A binder for this Fido domain-containing protein from Gammaproteobacteria faced a problem of mixed chemistry. The largely helical site set methionine, leucine and aromatic side chains among charged groups and loops, so greasy surface had to be covered without stranding polar atoms away from water.

Target sequence: MAEIVDAVNYLSVDDLIAINQRLIEEQTPDEPVGVLNPTNLSSSQARPSMVKYYAQTDDMFVLAAALIESLIQNHPFANANKRTAMMAGAIFLLLNGYELTAPGEEVVEIAVGIARKEYSVGELEAWLCQWSRAYDARQLCNVEDMTTVMGRFSIKLNP

Starting minibinder, 65 residues: MSEELNKPIFRAYAKIDVAFARASGKYSDEEIARIKRRFINVYAERFGEDAADWTDERIEEWFSN

Structure prediction before any mutation:
């Protein structure tokens, strides 16, 4: 019986779109929102499950790194691909038992370095491991649609 | 739904959003500080926390952990 489901919690295409739209609307609302390349988006969404299958791995940092690197380099969105990738990676890890605790400056540096091909995916995996702590995923309920979750955090700048 | 479920997601969002805002060069230090305080006010209202006495130093710690 080959159907022992080790339930990795994956983000859907709709989750990735919601994350991207939210980040743009909150911080850079003048930037166009949209999927630039739907094929690249579908490919990036599928990377963690494909890596799990072909590498036969349960290493969540390997899976998160595959997602992050693919979103940054495939550039599936019109804008905010780096921000979306890092947020998607952080949420993926939370859903799978880890909290990314990296300082903001480190997050920006790793995202830019991946985009410029200054860091390998293996270096990203190690970085994620370095900056993540175990998080008891049993504290998470079933995750609702990402659009609903992100909508609860509406943030407006105070004048 | 559980408010505990959403706290770490909110915090990840806040930290990433502020980090990229700062890196953009579009915001002064004062504007960044106001953005951080707004995140704390939303967090407190959303999750039933009391943020009235949060100093700038406590806010910085929350974003830096």

All structures and binding outcomes here were computed rather than measured. Each mutant was compared with the baseline, the best design up to that point, and its changes were dropped unless stated otherwise.

Relative to the baseline, F39V was predicted to disfavor complex formation. Phe39, in the binder's second helix, had no consistent target contact, whereas valine lay against target Leu157. That gain did not explain the result, though the ring may have supported the binder's own fold.

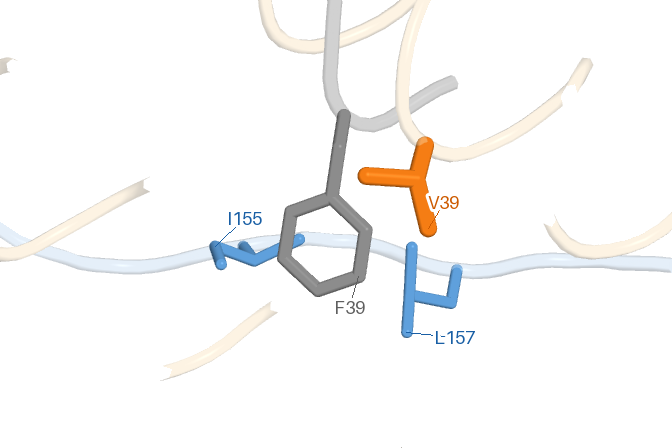
F39V near target Ile155 and Leu157, with the old side chain gray, the new one orange and target residues blue. The close-ups each come from a single predicted structure, whose polar contacts are dashed; a bond that most other predictions lack is treated as absent in the text.

Following F10Y, the modelled complex showed essentially unchanged binding. Phe10, in the binder's first helix, rested on target Phe153 and Ile155, and tyrosine kept only Phe153. An aromatic ring there apparently sufficed, with the hydroxyl adding no benefit.

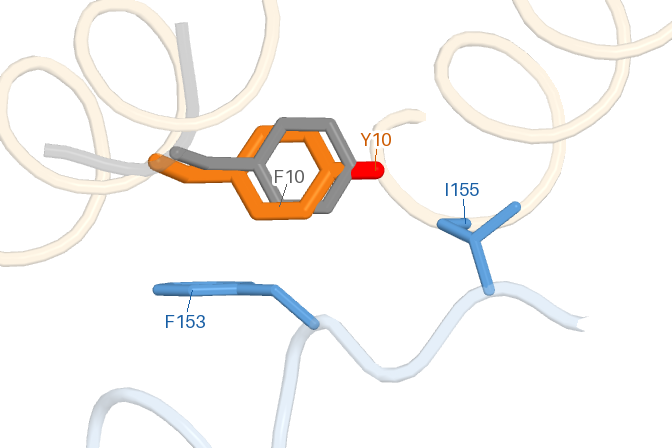
F10Y beside target Phe153 and Ile155.

The F47I mutant's predicted binding was much weaker than the baseline's. Phe47, in the binder's second helix, only grazed target Phe153, yet with isoleucine the binder could not be placed reliably. So slight a contact did not account for the loss.

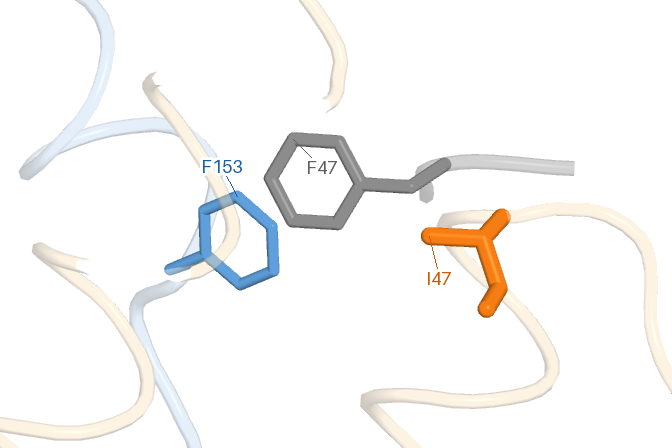
F47I beside target Phe153.

The F10V mutant's computed grip on the target was looser than before. Valine still met target Phe153 but lost Ile155, and binder Ile9 shifted from target Val149 to Leu94. Since tyrosine had lost Ile155 harmlessly, the missing ring was the likelier cause.

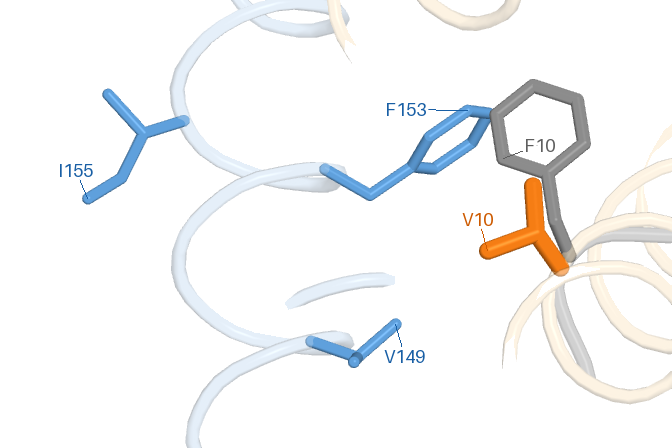
F10V with target Val149, Phe153 and Ile155.

Together, A19Q and A21N were predicted to strongly disfavor complex formation. In the binder's first helix, Ala19 had sat against target Gly104 and Ala21 had brushed target Gln27. The mutant had no dependable binding geometry. Glutamine may have been too large for the close approach to glycine, but neither change was tested alone.

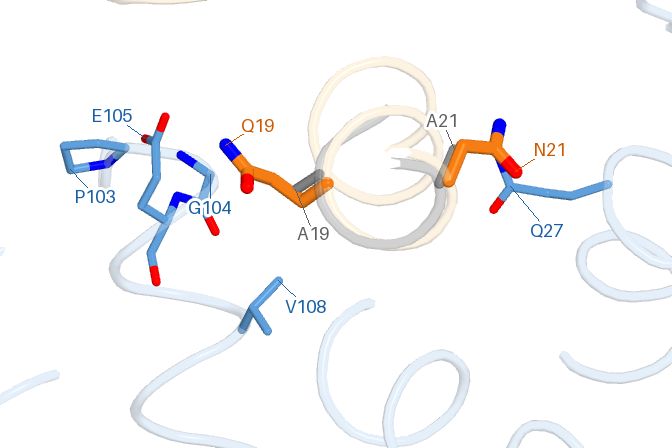
A19Q and A21N laid onto the baseline pose, near target Gln27, Gly104 and Val108.

Following I9E and Y27V, predicted binding was severely impaired. Binder Ile9 had nestled against target Val149 and Phe153, while binder Tyr27, in a loop, skimmed target Gln27. No convincing complex emerged. Burying a carboxylate among hydrophobic groups was a plausible cost, although the loop change may have contributed.

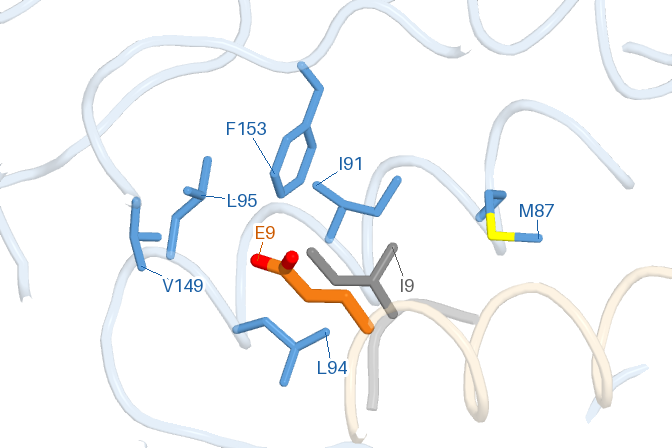
I9E among target Ile91, Leu94, Val149 and Phe153.

For K15L, modelled binding was far weaker than the baseline's. Lys15, in the binder's first helix, just reached target Thr101 and Ala102, and leucine left the binder's placement uncertain. A nonpolar side chain probably suited the polar backbone of this target loop poorly.

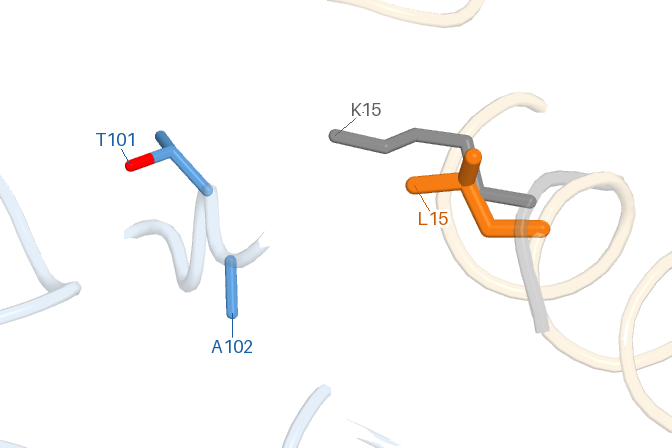
K15L laid onto the baseline pose, beside target Thr101 and Ala102.

With L5Q and I9L, the expected grip was looser than before. Binder Gln5 kept leucine's contact with target Leu140 and added Cys141. Binder Leu9 retained target Phe153 but traded Val149 for Ile91 and Leu94. Farther along the helix, contacts with target Met86 and Met87 thinned, suggesting a shifted fit that either change could have caused.

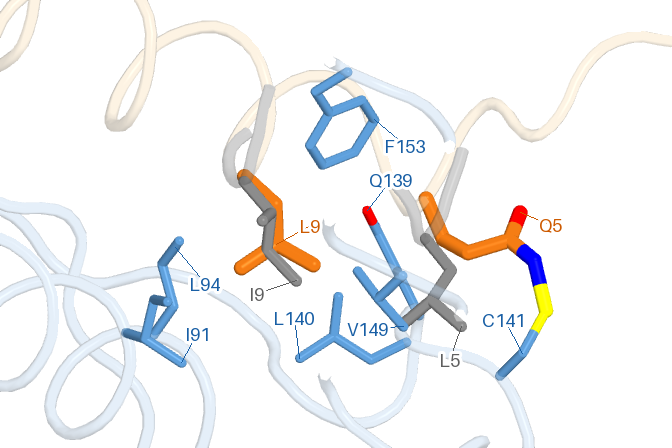
L5Q and I9L with target Ile91, Leu94, Leu140, Cys141, Val149 and Phe153.

Against the baseline, I16V was computed to heavily disfavor complex formation. Ile16, in the binder's first helix, had pressed on target Met86 and Met87, and the valine mutant found no trustworthy pose. Valine is only a methylene smaller, which suggested that this spot needed to be filled closely.

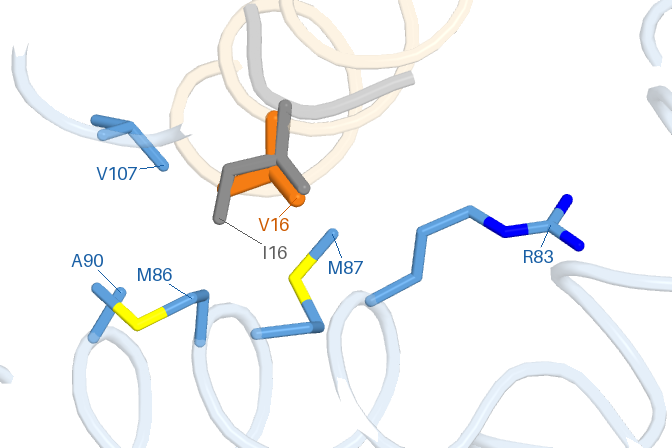
I16V near target Met86, Met87 and Val107.

After A12Y, the complex showed impaired binding in the prediction. Binder Ala12 had touched target Met87, while tyrosine reached target Ala90 and Leu100 instead. The ring found partners, but its bulk may have kept the first helix from seating as well.

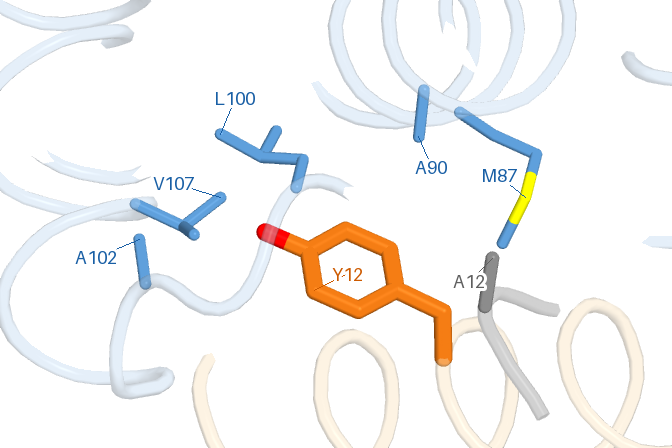
A12Y with target Met87, Ala90 and Leu100.

The I16R mutant's computed binding was much weaker than the baseline's. Where isoleucine had fitted against target Met86 and Met87, arginine gave no reliable arrangement. Taken with the valine result, this pointed to a need for both hydrophobicity and a matching size.

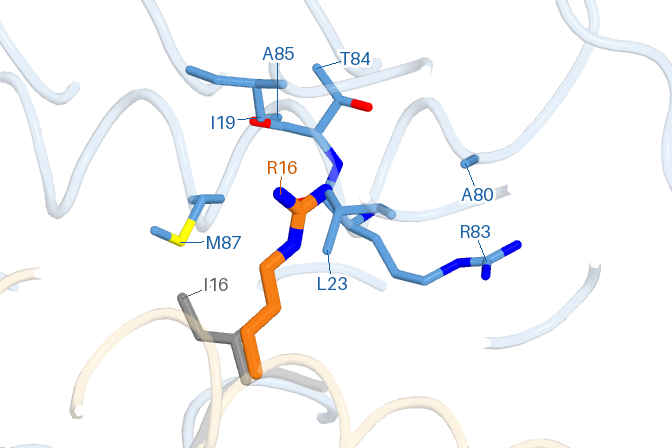
I16R laid onto the baseline pose, near target Leu23, Arg83 and Met87.

With P8L and K15R, the predicted grip was far tighter than before, and this mutant became the baseline. Binder Leu8 covered target Leu94 and Tyr135 as proline had, perhaps while steadying the first helix. Binder Arg15 hydrogen-bonded to the backbone of target Thr101 and Ala102, which lysine had scarcely reached. Arginine's long, multi-donor side chain suits exposed carbonyls, but the two changes were not separated.

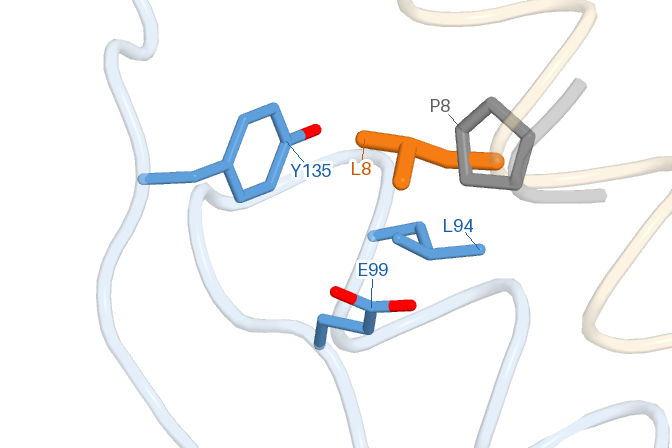
P8L with target Leu94, Glu99 and Tyr135.

Relative to this baseline, F10D with F47D was predicted to strongly disfavor complex formation. Both binder rings had leaned on target Phe153. Binder Asp10 instead formed a salt bridge with target Arg22, Asp47 had no lasting partner, and binder Arg11 lost its bridge to target Glu99. The new ion pair apparently could not repay the lost hydrophobic cover.

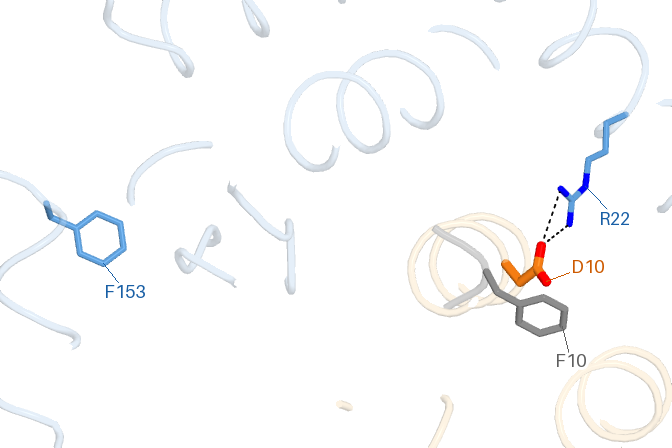
F10D with target Arg22 and Phe153.

Following R46L, the modelled complex showed improved binding, and the change was kept. Arg46, in the binder's second helix, had held its positive charge against target Arg152. Leucine preserved contact with that residue and added target Phe153, probably exchanging repulsion for hydrophobic burial.

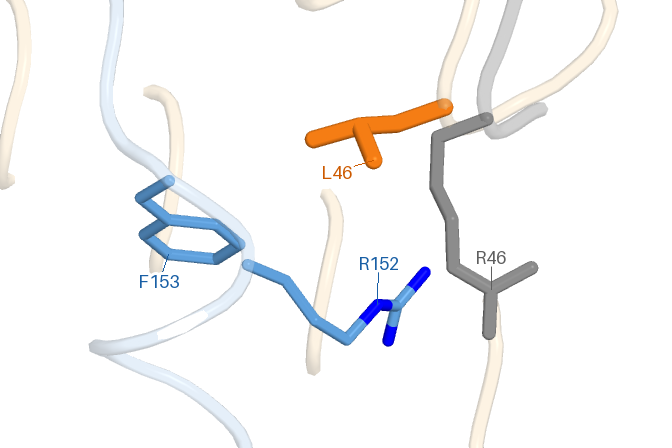
R46L beside target Arg152 and Phe153.

For R38I with F39L, expected binding was far weaker than the baseline's. Neither binder residue had steadily engaged the target in that baseline. Afterward, binder Leu39 met target Leu157 and the isoleucine grazed it, but binder Tyr13 and Tyr27 lost hydrogen bonds to target Glu26 and Gln27, respectively. The damage may therefore have been indirect.

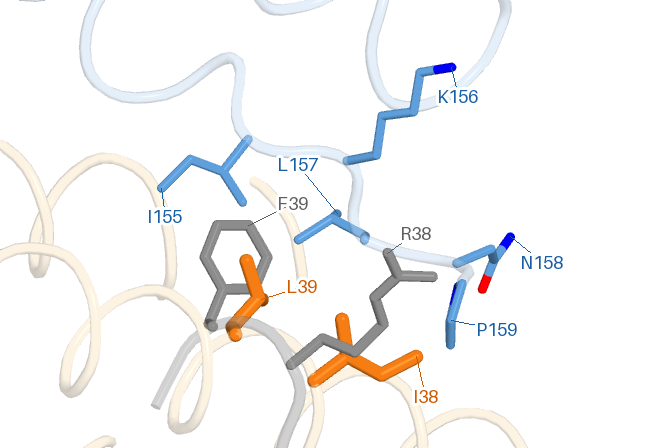
R38I and F39L near target Ile155, Leu157 and Pro159.

The F20I mutant's modelled grip was much looser than before. Binder Phe20 had spanned target Lys82, Arg83, Met86, Val108 and Ala111, and with isoleucine no credible pose remained. A shorter, branched side chain presumably could not bridge these target helices.

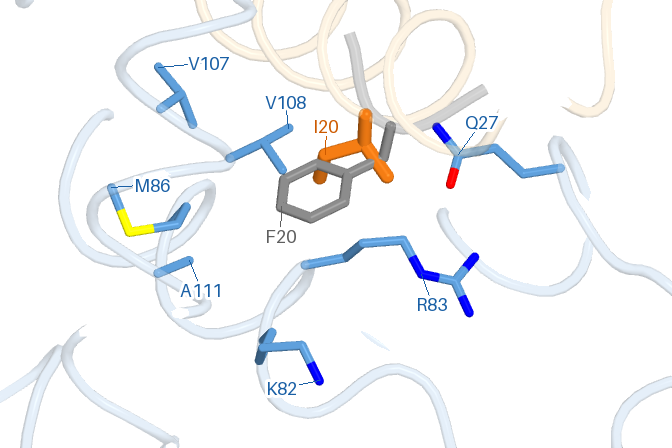
F20I among target Lys82, Arg83, Met86, Val108 and Ala111.

Compared with the baseline, I9F was expected to greatly disfavor complex formation. Binder Ile9 had contacted target Ile91 and Phe153, and phenylalanine added Leu94, Leu95, Met146 and Val149, while binder Tyr13 lost its hydrogen bond to target Glu26. The extra neighbors may have reflected crowding more than good fit.

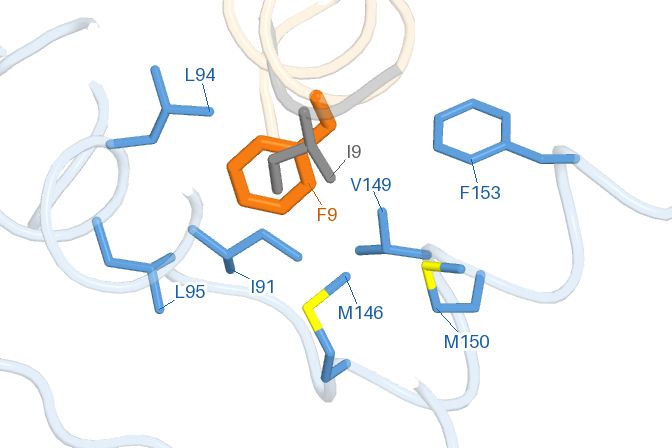
I9F among target Ile91, Leu94, Leu95, Met146, Val149 and Phe153.

After N6L, computed binding improved, and the change joined the baseline. Asn6, early in the binder's first helix, had only skirted target Glu144, Val149, Arg152 and Phe153. Leucine settled onto target Val149 and Phe153, nonpolar surface that likely suited it better than an amide.

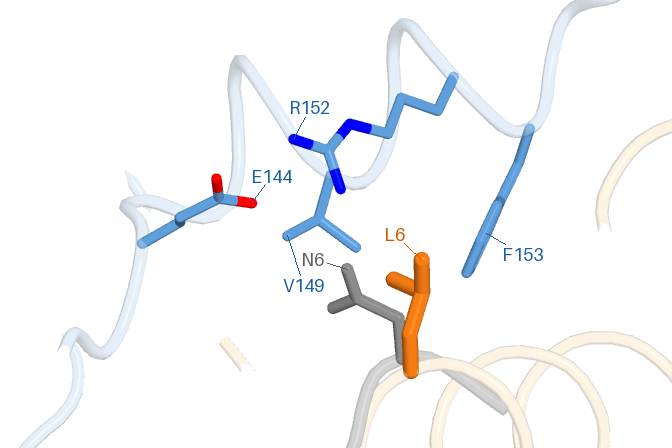
N6L with target Glu144, Val149, Arg152 and Phe153.

For D17Q with F39H, predicted binding was on par with the baseline's. Binder Asp17 had hydrogen-bonded to target Gln27 near the like charge of Glu26, whereas glutamine bonded to the backbone of target Leu23. Histidine loosened binder Phe39's contact with target Glu26, and binder Tyr13 lost its bond to that glutamate. Gains and losses may have cancelled.

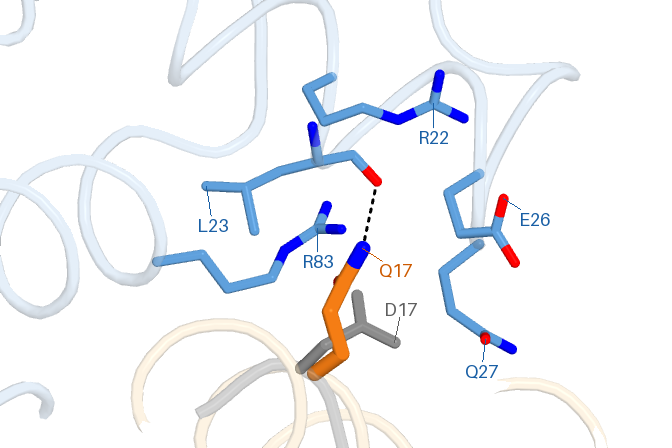
D17Q near target Leu23, Glu26 and Gln27.

The best design overall carried N6L, P8L, K15R and R46L. It was predicted to bind far better than the start, through a confidently modelled interface.

Final sequence: MSEELLKLIFRAYARIDVAFARASGKYSDEEIARIKRRFINVYAELFGEDAADWTDERIEEWFSN

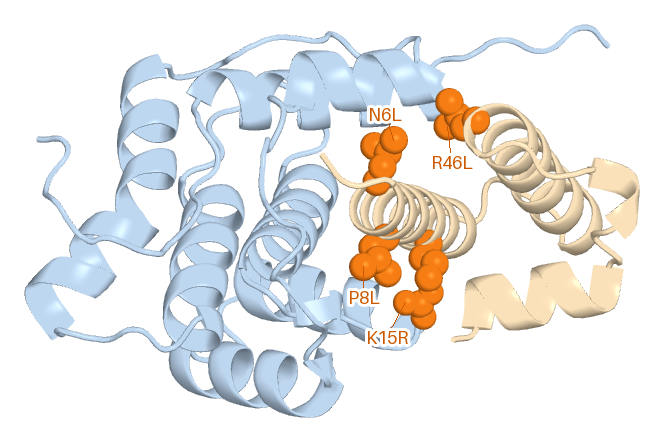
The final complex, with the target pale blue, the binder pale orange and side chains that differ from the start as orange spheres.

The predictions favored a binder whose first helix carried closely sized hydrophobic side chains: Ile9 against target Ile91 and Phe153, Ile16 against target Met86 and Met87, and Phe20 between target Arg83 and Val108, with small alanines at binder positions 12 and 19. Around target Phe153, they favored leucines at binder positions 6 and 46, an aromatic ring at 10 and keeping Phe47. Binder Leu8 on target Leu94 and Tyr135 was favored jointly with binder Arg15, which bonded to the target's loop backbone.

They argued against acidic residues in the hydrophobic cluster, a positive charge facing target Arg152, leucine at binder position 15, extra bulk at 9 or 12, and smaller side chains at 16 or 20. Binder Phe39 and Phe47 also warranted caution, since mutants with aliphatic replacements were predicted to bind worse even though those rings touched the target little.